Mutating an Antibody Fv Against HypA

Target, the bacterial hydrogenase maturation factor HypA: MHEMSITRSIVETVEKEMDRAELTRLDKVRIRVGELTAVEPDVLRFCFETTIKGTRLEGAALDIEEVPLTGRCKDCGNSFRITAFESLCPKCKCTRIERTGGTELDIQSIEAY

Starting antibody Fv: VH: DVQLQESGPSLVKPSQTLSLTCSVTGDKKIIPFWSWIRKFPGNRLEYMGYVNLWGSTYYNPSLKSRISITRDTSKNQYYLDLNSVTTEDTATYYCANNDLDYWGQGTLVTVSA VL: DIVLTQSPATLSVTPGNSVSLSCRASQSIVPFLHWYQQKSHESPRLLIKYASQLESGIPSRFSGSGSGTDFTLSINSVETEDFGMYFCQQSLDDPFTFGGGTKLEIK

Residues are numbered sequentially along each chain. Antibody residues are marked heavy or light, and all others belong to HypA. In the starting model, both antibody chains met the target's N-terminal M1 and H2. The light chain also covered helical residues, including M4, R8, V43 and F46, while the heavy loops reached L36, T37 and L105. All structures and effects on binding were computed, and none was measured.

1. The first mutant combined heavy P32→T, light S91→P and light D93→S. The original residues lay against T37, touched M1 and formed a salt bridge with R8, respectively. It ranked worse than the starting design, which remained the running best. No reliable binding mode emerged; losing the charge pair or forcing proline into CDR-L3 may have contributed.

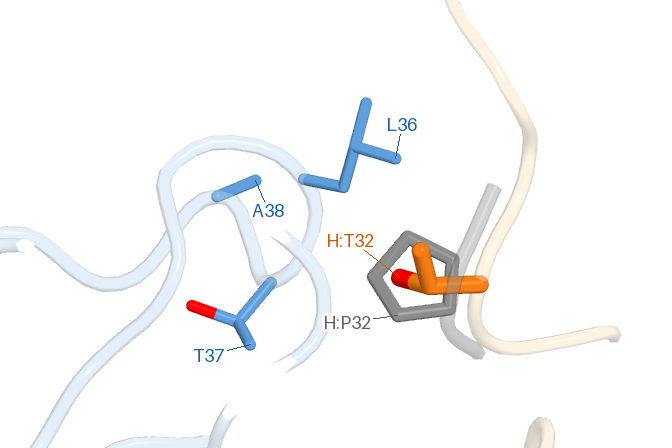
Heavy P32→T near L36, T37 and A38, with the old side chain gray, the new one orange and target residues blue. Here and below, any dashes link polar atoms that lie close in one sampled model; the text goes by what most predictions agree on, which may be fewer bonds.

2. Heavy D99→N changed a CDR-H3 residue hydrogen-bonded to the M1 backbone, and light Q53→R changed a CDR-L2 residue with no consistent target contact. The pair was predicted to enhance affinity and was carried forward. Heavy N99 bonded to the backbones of M1 and A38, heavy N98 gained a bond to the T37 backbone, and light R53 formed salt bridges with E40 and D42. Removing a negative charge and adding a positive one probably suited this acidic patch.

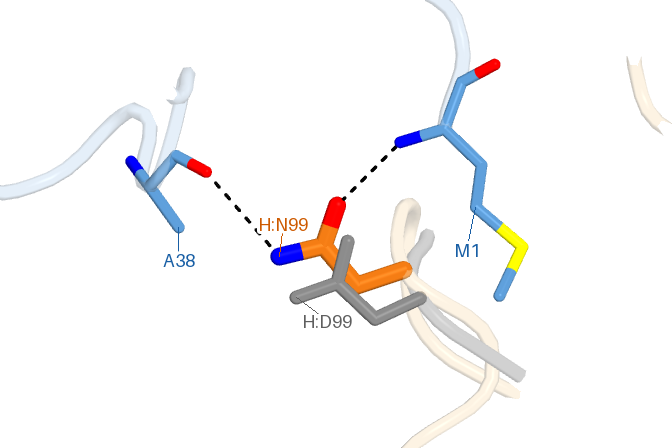
Heavy D99→N beside M1 and A38.

3. Next came heavy K28→T, heavy F33→Y and light V30→L. Heavy K28 had a backbone hydrogen bond to R99, heavy F33 rested against H2 and I6, and light V30 had no lasting contact. The mutant ranked higher and became the running best. Heavy T28 lost the bond, heavy Y33 retained H2, and the longer light L30 just reached F46. These contacts did not clearly explain the gain.

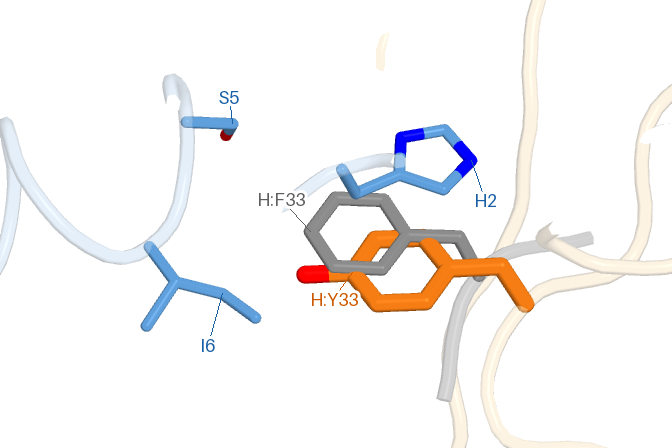
Heavy F33→Y with H2, S5 and I6.

4. Heavy Y33→N and light F96→V replaced aromatic residues that both met H2, the latter also touching M1. The mutant ranked far lower and was set aside. Its placement on the target was uncertain, plausibly because the smaller side chains could not enclose the N-terminus.

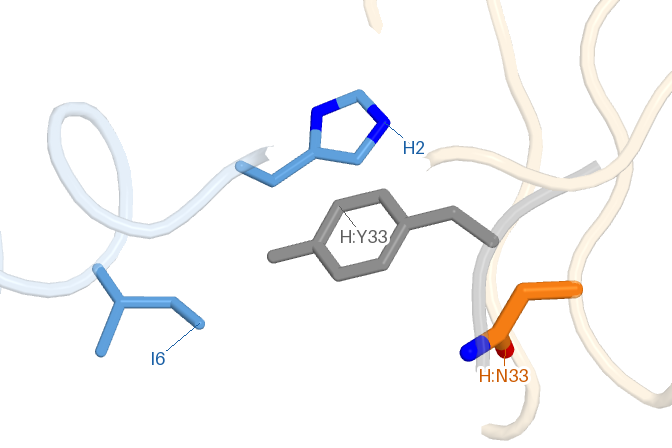
Heavy Y33→N near H2 and I6.

5. Light R53→F altered the partner of E40 and D42, while light D94→S altered a residue that grazed S5. Together they were predicted to destabilize the complex greatly and were dropped. Neither new residue held a contact, the salt bridge from light K49 to E40 disappeared, and heavy I30 left R99. Phenylalanine cannot pair with carboxylates, so lost charge complementarity was the likely cause.

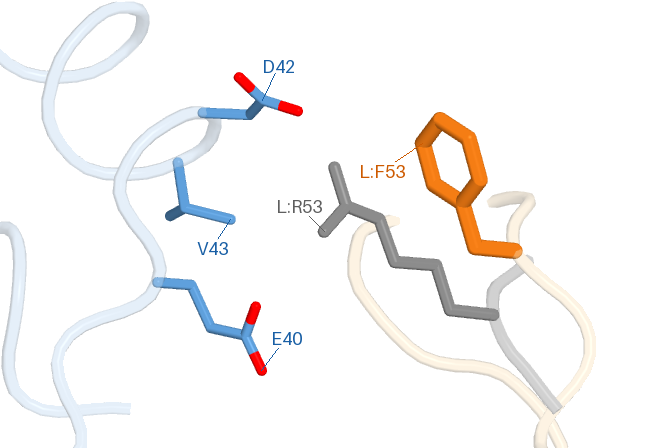
Light R53→F with E40, D42 and V43.

6. Heavy D27→K and heavy Y50→R put positive charges in place of residues lying against F85 and H2, respectively. This mutant ranked much worse than the running best. The model could not position it with confidence. Arginine may have been a poor substitute for a ring beside H2, though either mutation could have been responsible.

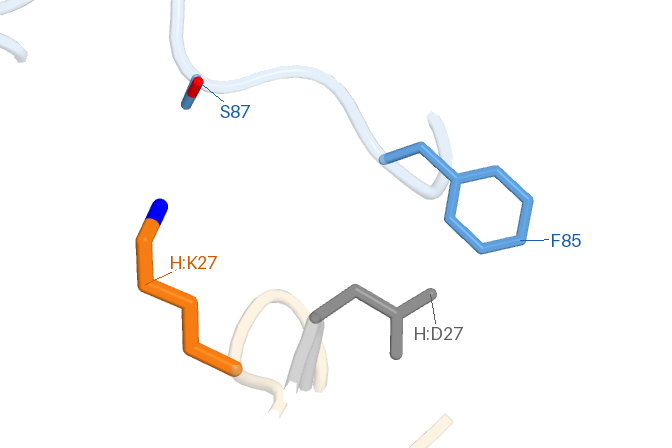
Heavy D27→K near F85 and S87.

7. Heavy W54→D, heavy N99→F and light L92→F were made together. The tryptophan had covered T37 and L105, the asparagine had bonded to the M1 backbone, and the leucine's backbone had bonded to R8. The combination was expected to reduce affinity and was not kept. The antibody shifted, with heavy D54 out of contact, heavy F99 against E40 and light F92 against M4. New heavy-chain packing around L36 and A38 apparently could not repay the lost tryptophan surface and hydrogen bonds.

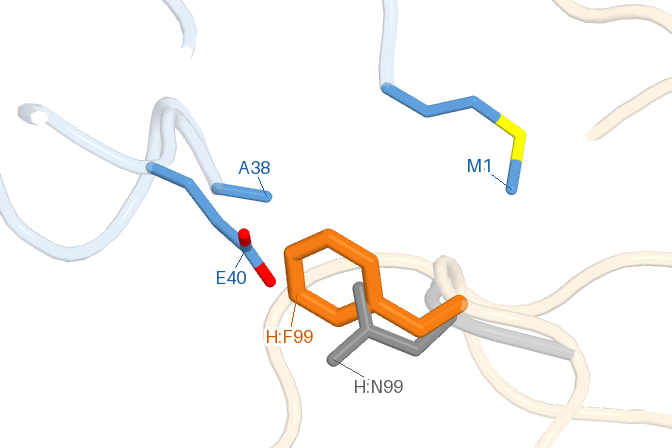
Heavy N99→F with M1, A38 and E40.

8. Heavy P32→D and heavy L53→Y changed residues in contact with T37 and T103, respectively. The mutant ranked lower, leaving the running best unchanged. Heavy Y53 still met T103, but heavy D32 only brushed L36 and T37, and heavy N98 lost a backbone hydrogen bond to H2. A carboxylate was probably ill suited to this uncharged surface.

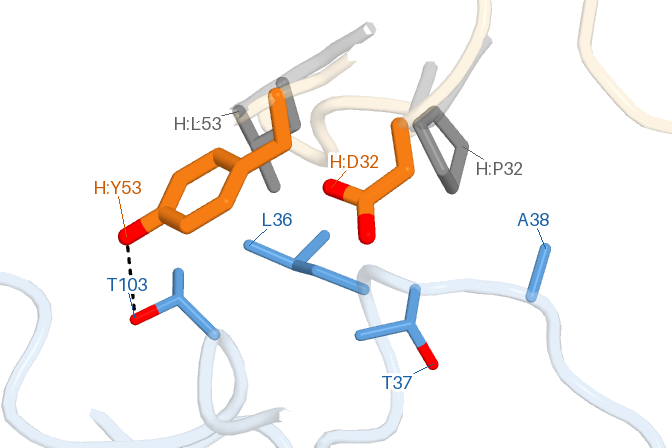
Heavy L53→Y and P32→D with L36, T37, A38 and T103.

9. Heavy Y33→V replaced a ring beside H2, and light P31→Q replaced a proline against F46. The pair was predicted to be harmful and was discarded. Light Q31 maintained the F46 contact, whereas heavy V33 scarcely reached H2, suggesting that valine was too short.

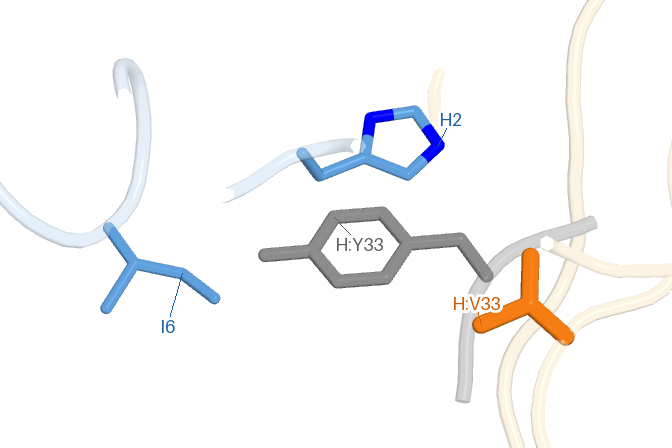
Heavy Y33→V beside H2 and I6.

10. Heavy Y33→T was paired with light S91→V, changing neighbors of H2 and M1, respectively. The mutant ranked far below the running best and had no dependable binding mode. Threonine may have left a gap at H2, and branched valine may have crowded M1.

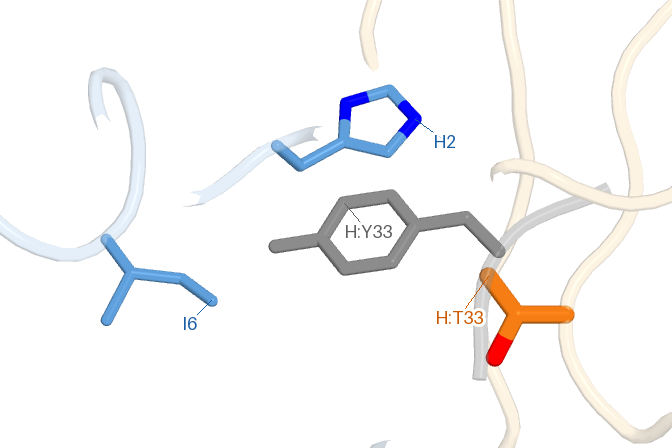
Heavy Y33→T near H2 and I6.

11. Heavy S35→R, light D93→S and light F96→Q altered a marginal H2 contact, the salt bridge to R8 and a ring against M1 and H2. They were predicted to be very harmful and were not adopted. With the antibody's placement unresolved, crowding by arginine, the missing charge pair and the missing ring all remained possible causes.

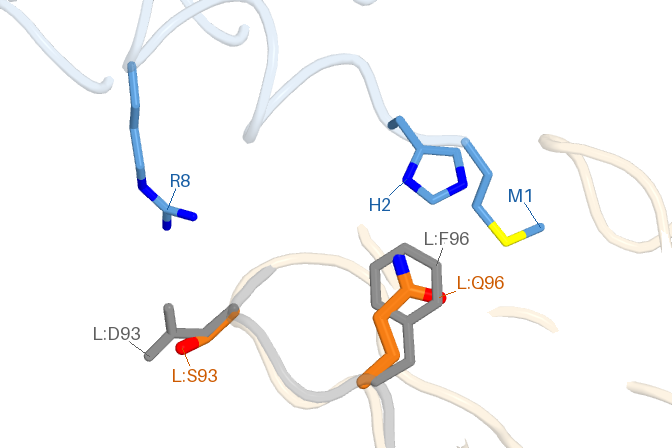
Light F96→Q and D93→S with M1, H2 and R8.

12. Heavy P32→A changed the residue against T37, and light L92→F again changed the one whose backbone bonded to R8. This mutant was predicted to stabilize the complex and became the running best. Both interactions survived, light F92 added packing with M4, and heavy W54 gained a hydrogen bond to the T103 backbone, although heavy L100 left M1. An aromatic face plausibly suited the methionine, and the setback in mutant 7 probably came from its heavy-chain mutations.

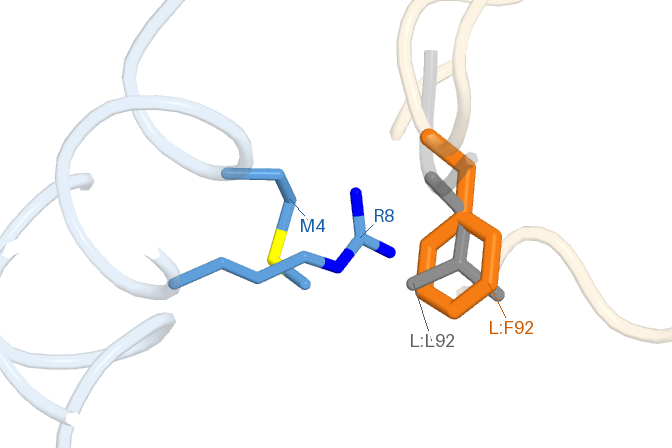
Light L92→F with M4 and R8.

13. Heavy K29→S and heavy I30→R changed CDR-H1 residues that lightly touched L36 and, for the lysine, L69. They were predicted to be harmless but no help, so the running best stood. Heavy S29 remained peripheral, heavy R30 formed a salt bridge with E35, and heavy L100 regained M1. A charge pair at the rim may have added little because water competes for such charges.

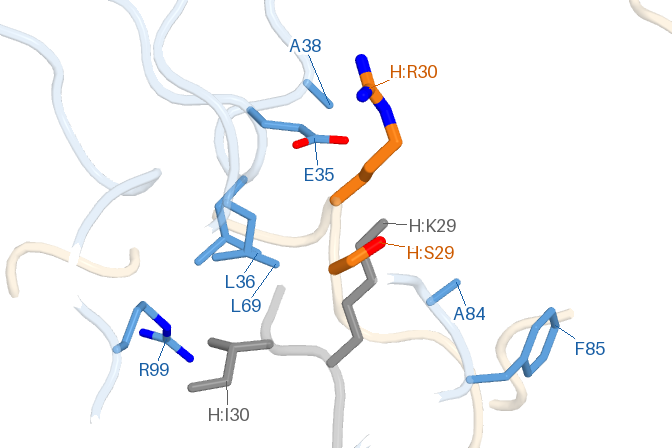
Heavy K29→S and I30→R with E35, L36, L69 and nearby target residues.

14. Heavy N98→D, light F32→L and light F96→W were combined. The asparagine had touched A38 and hydrogen-bonded to H2 and T37. Light F32 had contacted M4, V43, F46 and C47, and light F96 had contacted M1 and H2. The mutant was expected to enhance affinity and was carried forward. Heavy D98 kept only A38, light L32 kept M4 and C47, and light W96 still covered M1 and H2. Light Y50 gained packing with E3 and E40. The larger ring may have filled the site better, but no single mutation could be credited.

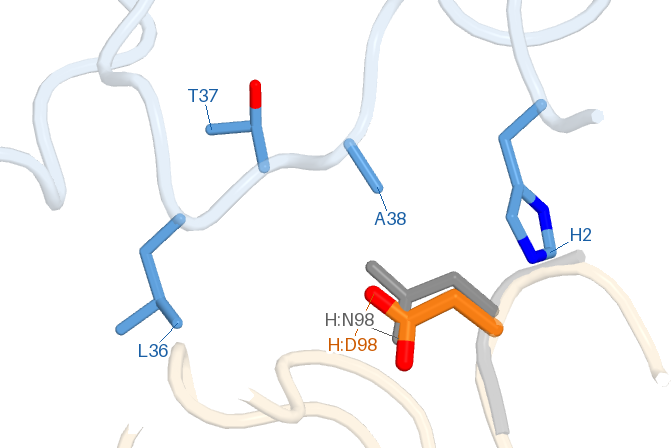
Heavy N98→D with H2, L36, T37 and A38.

15. Light L32→M, light H34→M and light F92→D followed. Their predecessors had touched M4 and C47, M1, and M4, respectively, with light F92 also bonding to R8 through its backbone. The mutant ranked far worse and was dropped. Light M34 held M1, but light M32 made only glancing contacts, and light D92 kept the R8 bond while losing M4. Light L46 and K49 left M1, and light L30 left T50. Looser hydrophobic packing probably outweighed a few heavy-chain gains.

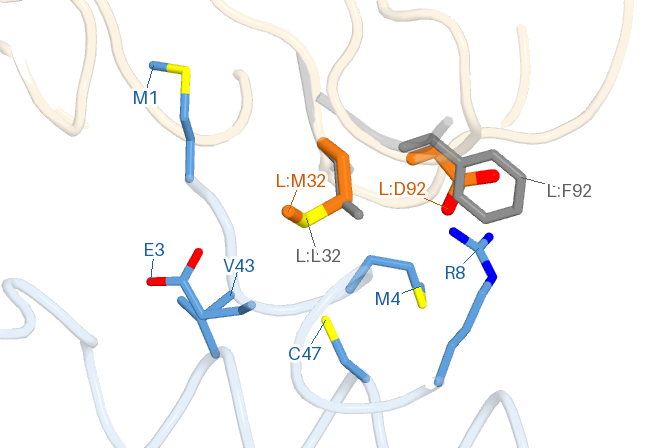
Light L32→M and F92→D with M1, E3, M4, R8, V43 and C47.

16. Heavy Y33→K, heavy D98→I and heavy N99→S replaced residues contacting H2, A38 and M1, respectively, the last through both packing and a hydrogen bond. A large reduction in affinity was predicted, and the running best was retained. No convincing complex emerged, perhaps because support for both H2 and M1 was disturbed at once.

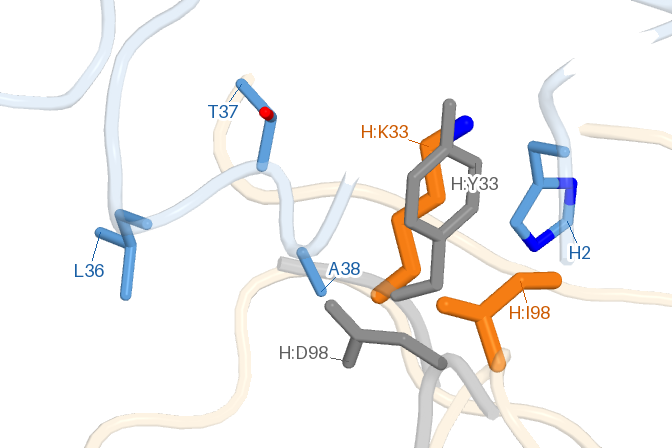
Heavy Y33→K and D98→I with H2, L36, T37 and A38.

The best design overall was mutant 14, which ranked far above the start and had a confidently predicted interface. It carried heavy K28→T, P32→A, F33→Y, N98→D and D99→N, with light V30→L, F32→L, Q53→R, L92→F and F96→W.

Final Fv: VH: DVQLQESGPSLVKPSQTLSLTCSVTGDTKIIAYWSWIRKFPGNRLEYMGYVNLWGSTYYNPSLKSRISITRDTSKNQYYLDLNSVTTEDTATYYCANDNLDYWGQGTLVTVSA VL: DIVLTQSPATLSVTPGNSVSLSCRASQSILPLLHWYQQKSHESPRLLIKYASRLESGIPSRFSGSGSGTDFTLSINSVETEDFGMYFCQQSFDDPWTFGGGTKLEIK

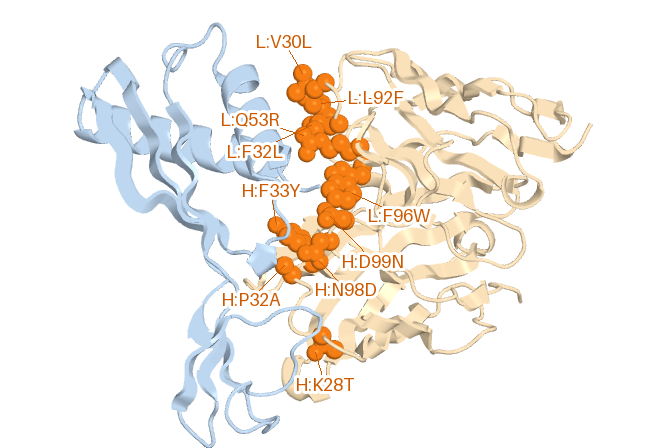
The final complex, with HypA pale blue, the antibody pale orange and side chains that differ from the start as orange spheres.

Because mutations were always combined, individual preferences remained inferences. The predictions favored enclosing M1 and H2 with aromatic residues at heavy 33, heavy 50 and light 96, supported by small light S91 and hydrogen-bonding heavy N99. They favored hydrophobic residues at light 30, 32 and 92 against M4, F46, C47 and T50, and heavy W54 against T37 and L105. Preferred charges complemented the target, with light K49 and R53 facing E40 and D42, and light D93 facing R8. The changes to avoid, on these predictions, were removing rings around H2, breaking those salt bridges, and placing aspartate against uncharged surfaces at heavy 32, heavy 54 or light 92.